Designing a minibinder for the flagellar export chaperone FliS from Holophagaceae

Target sequence: MYEHPGRHAADHYLTHRIQGASAEQLAAMLLEGGQRFIHLTLKAMAEHDLVGQANYVGRAADIIFGLKERLNHDEGGELVDNLVRIYDWWTEELYDGSQKNQPERLQRIITQMGEFKTTWEQLHRQKTTKDQAPKATGSIDELSV

Starting binder: MSLLDQSRELLSTKSTDKKDKKKAKKLIKELHKRKKKINEDDPKQREEGKEIGKLLIAFAFKFYMKPLN

Predicted complex (target, then binder):
């Protein structure tokens, strides 16, 4: 059983939001939850709701920590290390962008989370349908860091 | 078969056994090498770099995530 010191909001979020989901779908659901809390952070920033802003930014950070905890550090080498750096960078950007009232930095994280979520969805869809995967769109993403 | 095509082919299979993990580890290493050589000033190479990033993310999700149980 996977367990670290203290349960995280991400684990609680999964328990309430997901019943019967496969292991392959959980990362996508965490990414979706992260996007939701960042959207709520942006709303709180626009409304000058400091309590809500602090709450939602913290919940988004807890989701990102959950994504990090899902990684298998024993086998992944440089690739897993790079993902940890990306997740840590998201957390840093989230707090700093929120503190400095720079919504474009938070919006960038939402976009990047969407690209990760699409990658999960394509793997799942390929296993079930084979020939109806969405075609690559013309949208250029900025994930290549 | 190109590095990117080999990567897509392995990612499209259902299996994650030891043979597949060994192949993935080799392909990931080559993808990292190619990404480090990307000339960001060349739009075609910049686009290739983004495709490599997506493949690396897919490899991580397929082979290097903890099981639920």
């Amino acid at each position: 059983m996977y367990e670290h010191p203290g349960r995280h909001a991400a684990d609680h979020y999964l328990t309430h939001r997901i019943q019967g989901a496969s292991a392959e779908q959980l990362a996508a659901m965490l990414l979706e939850g992260g996007q939701r809390f960042i959207h709520l952070t942006l709303k709180a920033m626009a409304e000058h709701d400091l309590v809500g802003q602090a709450n939602y930014v913290g919940r988004a950070a807890d989701i990102i920590f959950g994504l990090k905890e899902r990684l298998n550090h024993d086998e992944g080498g440089e690739l897993v290390d790079n993902l940890v750096r990306i997740y840590d960078w998201w957390t840093e950007e989230l707090y700093d962008g929120s503190q400095k009232n720079q919504p474009e930095r938070l919006q960038r994280i939402i976009t990047q989370m969407g690209e990760f979520k699409t990658t999960w969805e394509q793997l799942h869809r390929q296993k079930t349908t084979k020939d109806q995967a969405p075609k690559a769109t013309g949208s250029i993403d900025e994930l290549s860091v | 078969m190109s590095l990117l095509d080999q990567s897509r082919e392995l990612l499209s299979t259902k299996s994650t056994d030891k043979k597949d993990k060994k192949k993935a580890k080799k392909l990931i290493k080559e993808l990292h090498k190619r990404k480090k050589k990307i000339n960001e000033d060349d739009p075609k190479q910049r686009e290739e770099g983004k495709e490599i990033g997506k493949l690396l993310i897919a490899f991580a999700f397929k082979f290097y995530m903890k099981p639920l149980n």

Every structure and effect on binding described here comes from computation, not experiment.

1. Q: The binder's Phe61, in helix 3, rests against target Phe116 and Trp120. Does Phe61 to Tyr compromise predicted binding relative to the parent, the best design so far? A: No, it roughly matches it, and the starting sequence remains the parent. Tyr61 lies against target Ala27 and Leu31 instead and hydrogen-bonds to target Tyr87, apparently trading one set of contacts for an equally useful one.

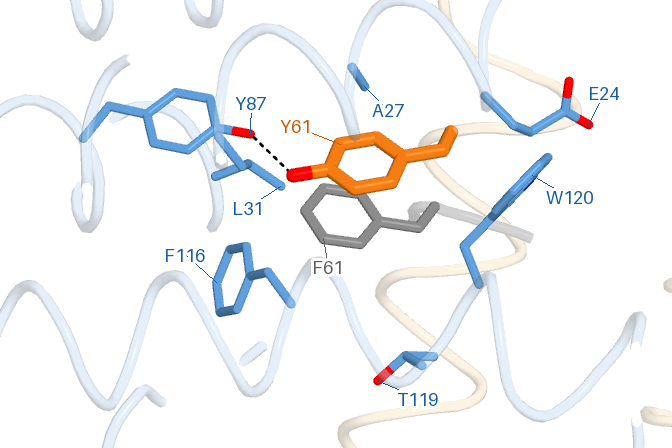
Phe61 to Tyr, with the old side chain gray, the new one orange, and target residues including Tyr87, Phe116 and Trp120 blue. Only one of the repeated predictions is pictured each time, with dashes for its possible hydrogen bonds; the discussion ignores those that don't recur across predictions.

2. Q: The binder's His32, in helix 2, touches target Glu78 and Leu79. Is the His32 to Leu design predicted to bind less or more avidly than the parent? A: About equally, so the parent stays. Leu32 keeps only the Glu78 contact, suggesting that neither the histidine ring nor its contact with Leu79 is essential.

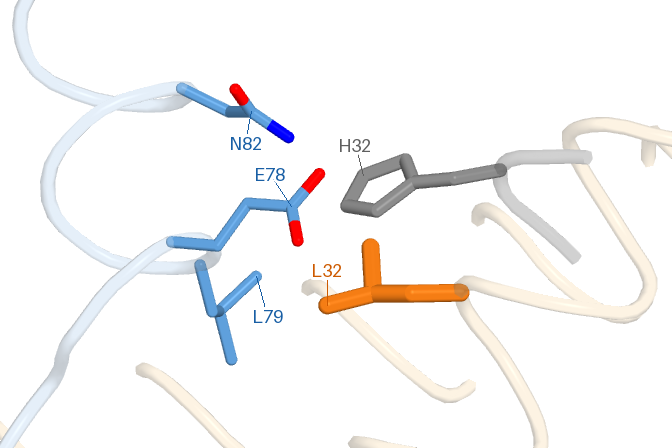
His32 to Leu, beside target Glu78, Leu79 and Asn82.

3. Q: The binder's Phe61 meets target Phe116 and Trp120, while its loop residue Lys66 lies along target Arg70, Leu71 and Asn72 and hydrogen-bonds to Glu69 and Arg70. Is predicted binding better after Phe61 to Leu with Lys66 to Glu? A: No, it is far worse. Leu61 touches only Trp120, and Glu66 retains only its backbone hydrogen bonds to Arg70. Lost packing at either site could be responsible.

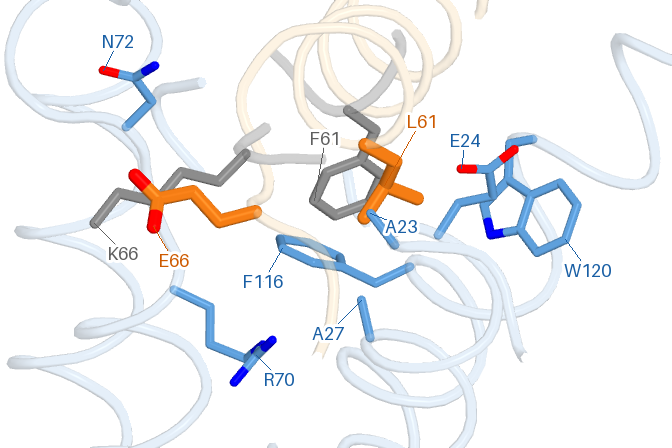
Phe61 to Leu and Lys66 to Glu, with target Arg70, Asn72, Phe116 and Trp120.

4. Q: The binder's Ala58, in helix 3, only grazes target Thr119 and Leu123. Following Ala58 to Gln, how does the design compare with the parent? A: It is predicted to bind worse. Yet Gln58 contacts target Thr119, Trp120 and Leu123 and hydrogen-bonds to the Thr119 backbone. These gains do not explain the decline; perhaps the longer side chain disturbs how the helix sits.

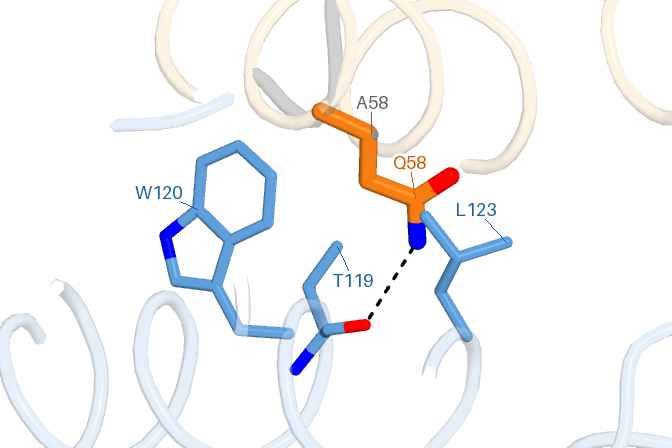
Ala58 to Gln near target Thr119, Trp120 and Leu123, with the old binder laid onto the new pose.

5. Q: The binder's loop residue Met65 leans on target Arg70 and Leu71. I need a binder at least as good as the parent; does Met65 to Phe clear that bar? A: Yes, it about matches it in the prediction, though the parent stays. The ring reaches target Ala23, Leu26, Ala27, Leu67 and Arg70, a mostly hydrophobic patch. Binder Lys66 meanwhile loses its contacts with target Glu69 and Leu71, which may cancel the gain.

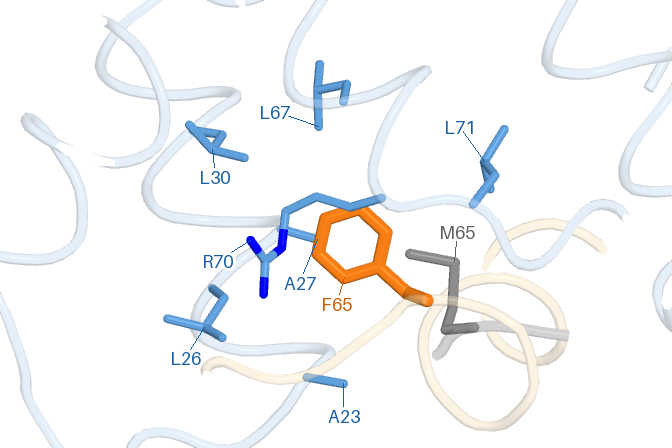
Met65 to Phe, among target Ala23, Leu26, Ala27, Leu67 and Arg70.

6. Q: The binder's Lys21, in helix 2, forms a salt bridge with target Glu75, and its Leu56, in helix 3, touches target Leu79. Does Lys21 to His with Leu56 to Lys compromise predicted binding? A: Yes, severely. His21 makes no lasting contact. Lys56 still touches Leu79 and adds packing and a hydrogen bond to target Val145. The missing salt bridge or the charge beside hydrophobic Leu79 could each be costly.

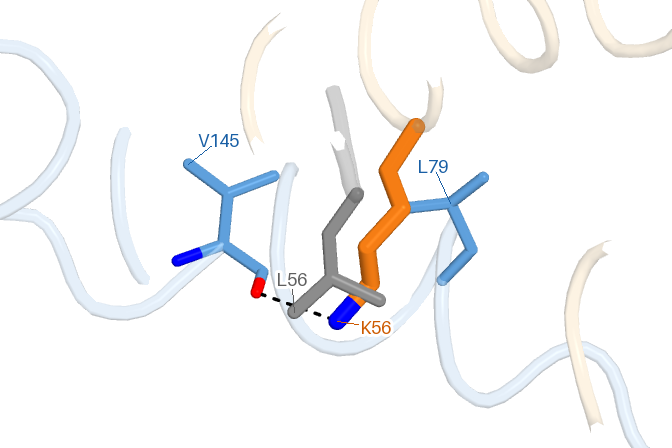
Leu56 to Lys, with target Leu79 and Val145.

7. Q: The binder's Lys66 runs along target Arg70, Leu71 and Asn72, with hydrogen bonds to Glu69 and Arg70. Is the Lys66 to Ile design expected to bind less or more avidly than the parent? A: About equally, and the parent is kept. Ile66 loses the Glu69 bond but preserves the packing and the backbone bonds to Arg70, so a positive charge seems dispensable here.

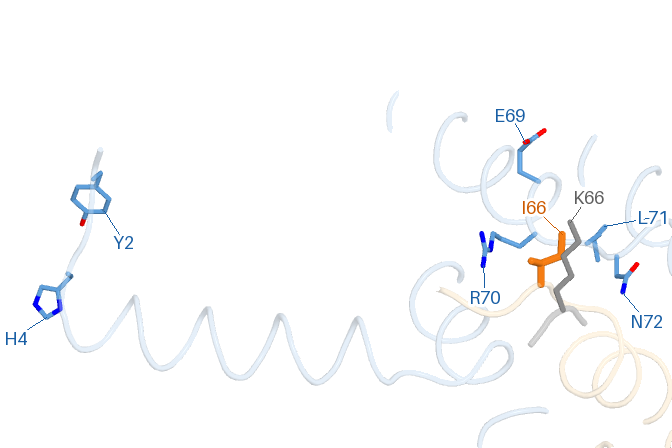
Lys66 to Ile, alongside target Glu69, Arg70, Leu71 and Asn72.

8. Q: The binder's His32 touches target Glu78 and Leu79. Its loop residue Tyr64 covers target Glu75, Gly76, Leu79 and Val80 and shares a backbone hydrogen bond with Asn72. Is predicted binding better after His32 to Thr with Tyr64 to Phe? A: No, it is worse. Thr32 hardly reaches Glu78, and Phe64 keeps its backbone bond but loses Leu79 and Val80. Thinner coverage around Leu79 may matter, though neither replacement can be singled out.

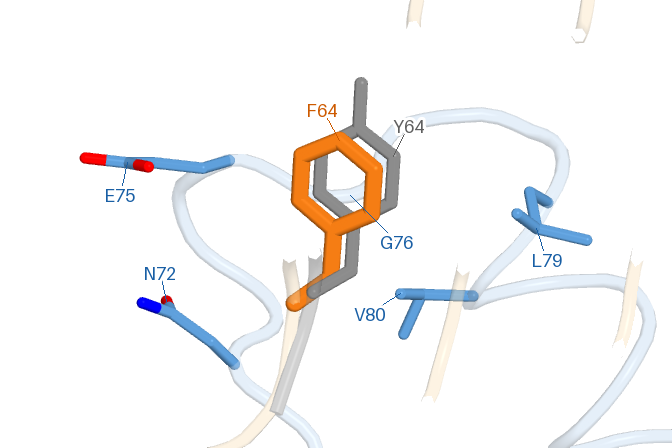
Tyr64 to Phe, with target Asn72, Glu75, Gly76, Leu79 and Val80.

9. Q: The parent's Lys66 still bonds to target Glu69 and Arg70 and lies against Arg70, Leu71 and Asn72. Following Lys66 to Thr, how does the design compare? A: It is predicted to bind worse. Thr66 hydrogen-bonds to Arg70 but loses the packing that isoleucine preserved. This position probably benefits from more hydrocarbon than threonine offers.

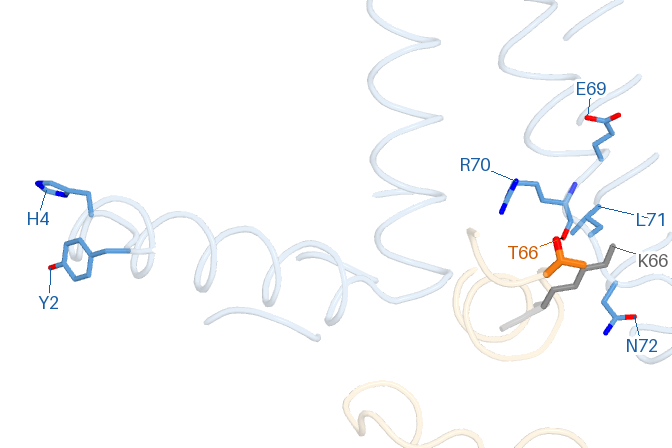
Lys66 to Thr, next to target Glu69, Arg70, Leu71 and Asn72.

10. Q: The binder's Lys35, in helix 2, just brushes Val145, the target's last residue. Does Lys35 to Glu give a design at least as good as the parent? A: No, its predicted binding falls far short. Glu35 has no stable contact, and binder His32 and Lys50 lose target Leu79 and Asp141 respectively. Design 2 lost those contacts harmlessly, so they hardly explain the drop. Repulsion from the target's acidic tail is one possibility.

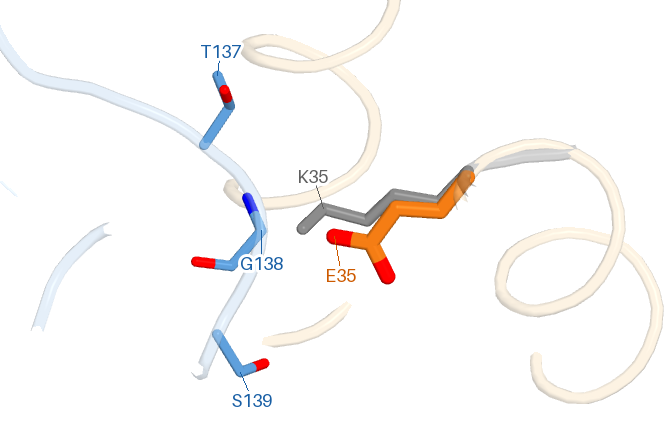
Lys35 to Glu, with target Thr137, Gly138 and Ser139 and the old binder laid onto the new pose.

11. Q: The binder's Lys62, in helix 3, has no consistent contact with the target. Does Lys62 to Arg compromise predicted binding? A: No, it is an improvement, and this design becomes the parent. Arg62 lies against target Glu24 and forms a salt bridge with it. The charge is unchanged, so arginine's longer reach and broad guanidinium group probably make the difference.

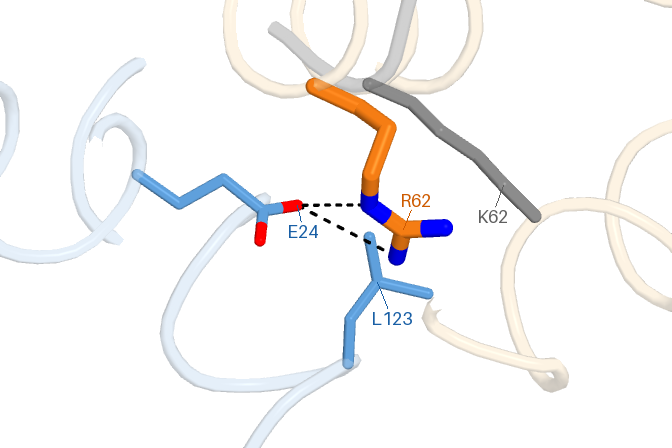
Lys62 to Arg, with target Glu24 and Leu123.

12. Q: The binder's Tyr64 covers target Glu75, Gly76, Leu79 and Val80, with a backbone bond to Asn72. Is the Tyr64 to His design predicted to bind less or more avidly than the new parent? A: Far less avidly. The complex cannot be modelled reliably, so the new contacts are unknown. A smaller, more polar ring may suit this partly hydrophobic surface poorly.

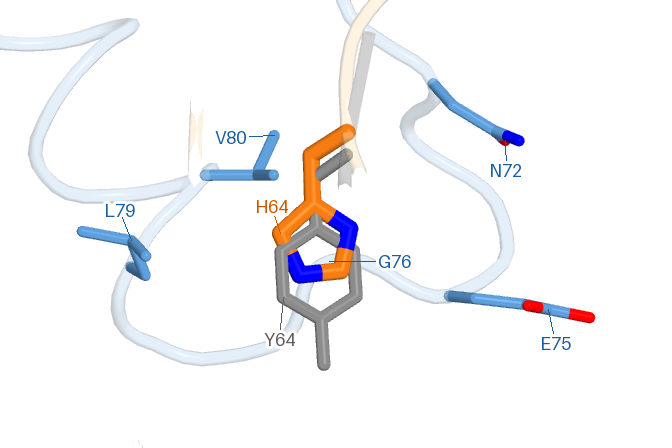
Tyr64 to His, with target Asn72, Glu75, Leu79 and Val80.

13. Q: In the parent's loop, Met65 touches target Ala23, Arg70 and Leu71, and Leu68 touches target Leu26. Is predicted binding better after Met65 to Phe with Leu68 to Ala? A: Better, yes, and both replacements pass into the new parent. Phe65 spans target Ala23, Leu26, Ala27, Leu67 and Arg70, Ala68 makes only glancing contact, and binder Pro67 gains target Ala23. Since Phe65 alone made little difference in design 5, the smaller neighbour may let the loop settle around the ring. However, Ala68 is untested alone, and Arg62 is now present too.

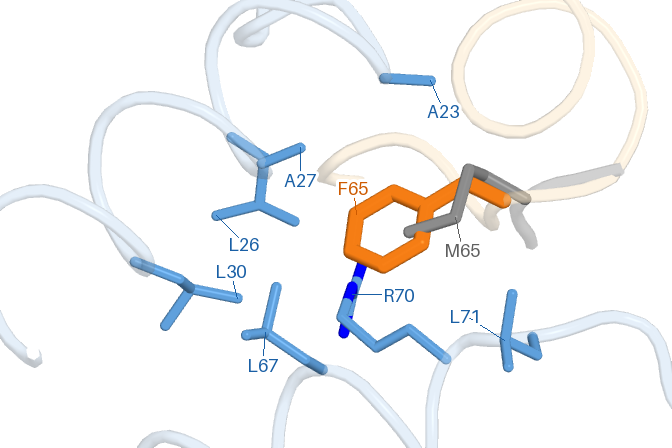
Met65 to Phe, with target Ala23, Leu26, Ala27, Leu67 and Arg70.

14. Q: In binder helix 3, Ala58 skims target Thr119 and Leu123, and Ala60 rests on target Leu79. Following Ala58 to Leu with Ala60 to Pro, how does the design compare with the parent? A: It is predicted to bind far worse, with no trustworthy placement on the target. Proline tends to break helices, and added bulk at 58 also fared poorly as glutamine, so either could be at fault.

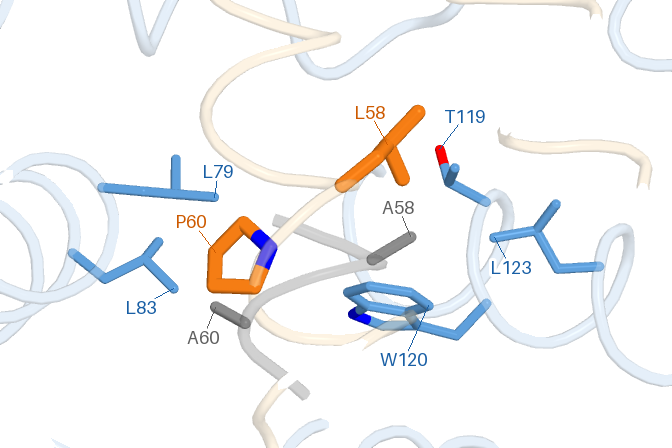
Ala58 to Leu and Ala60 to Pro, with target Leu79, Thr119, Trp120 and Leu123.

15. Q: The binder's Lys50, in helix 3, touches target Ile140, and its Phe65 spans target Ala23, Leu26, Ala27, Leu67 and Arg70. Does Lys50 to Val with Phe65 to Val at least equal the parent? A: No, it falls well short in the prediction. Val50 scarcely meets the target's tail, and Val65 reaches only Ala23, which binder Pro67 no longer touches. New contacts with target Leu143 and Ser144 do not compensate. Uncovering the hydrophobic patch is a plausible cause, but Val50 may contribute.

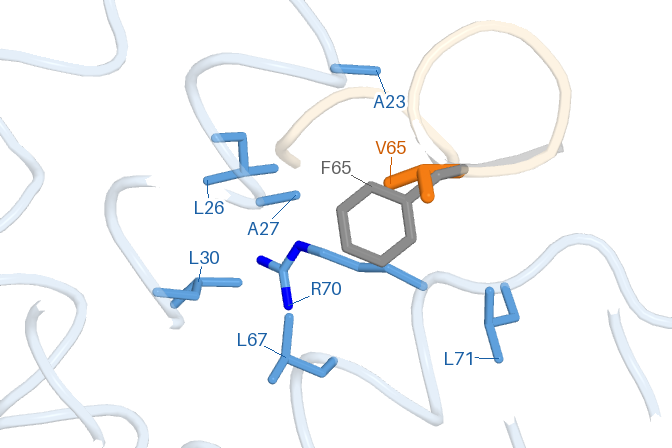
Phe65 to Val, with target Ala23, Leu26, Ala27, Leu67 and Arg70.

16. Q: The binder's Tyr64 contacts target Asn72, Glu75, Gly76, Leu79 and Val80, and its Lys66 touches and hydrogen-bonds to target Arg70. Does Tyr64 to Phe with Lys66 to Arg compromise predicted binding? A: No, it roughly matches the parent, which stays. Phe64 loses only Leu79, and Arg66 keeps the backbone bonds and packing despite sitting near the like charge of Arg70. The tyrosine hydroxyl appears unnecessary in this setting.

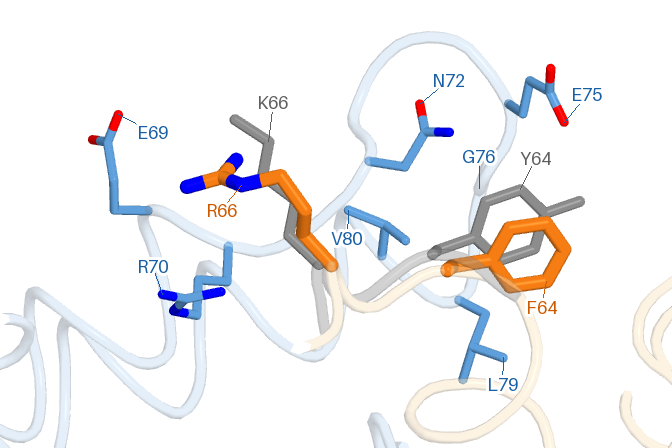
Tyr64 to Phe and Lys66 to Arg, with target Arg70, Asn72, Glu75 and Val80.

The best overall is design 13, which carries Lys62 to Arg, Met65 to Phe and Leu68 to Ala. Its complex is modelled confidently, and it is predicted to bind better than the starting binder.

Final binder: MSLLDQSRELLSTKSTDKKDKKKAKKLIKELHKRKKKINEDDPKQREEGKEIGKLLIAFAFRFYFKPAN

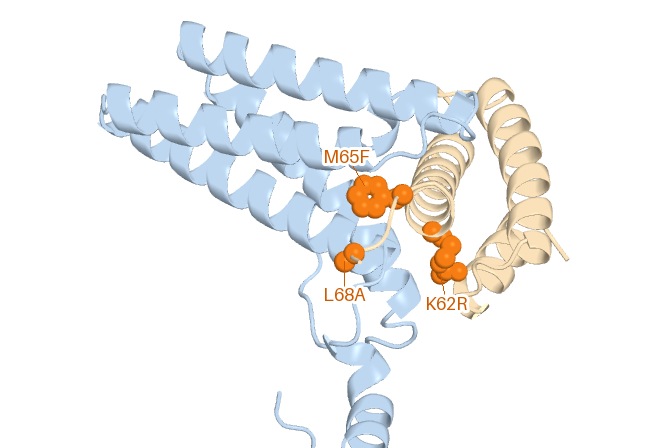
The whole final complex, with the target pale blue, the binder pale orange and the side chains that differ from the start as orange spheres.

What does this target want from a binder? The predictions favor large, water-avoiding side chains at the end of helix 3 and in the following loop: Phe or Tyr at binder position 61, Tyr or perhaps Phe at 64 near target Val80, and Phe at 65, paired with Ala68, over target Leu26 and Leu67. Position 66 supplies backbone bonds to target Arg70 and seems to need a substantial side chain, with Lys or Ile preferred to Thr.

Around these, the predictions favor Arg62 for its salt bridge to target Glu24. The best design also keeps Lys21 and Lys36 paired with target Glu75 and Glu78, and surrounds target Leu79 with Ile28, His32, Ala60 and Tyr64.

The predictions disfavor binder Glu35, Gln58, His64 and Thr66. They also warn against Leu61 with Glu66, His21 with Lys56, Thr32 with Phe64, Leu58 with Pro60, and Val50 with Val65, although the blame within each pair remains unresolved.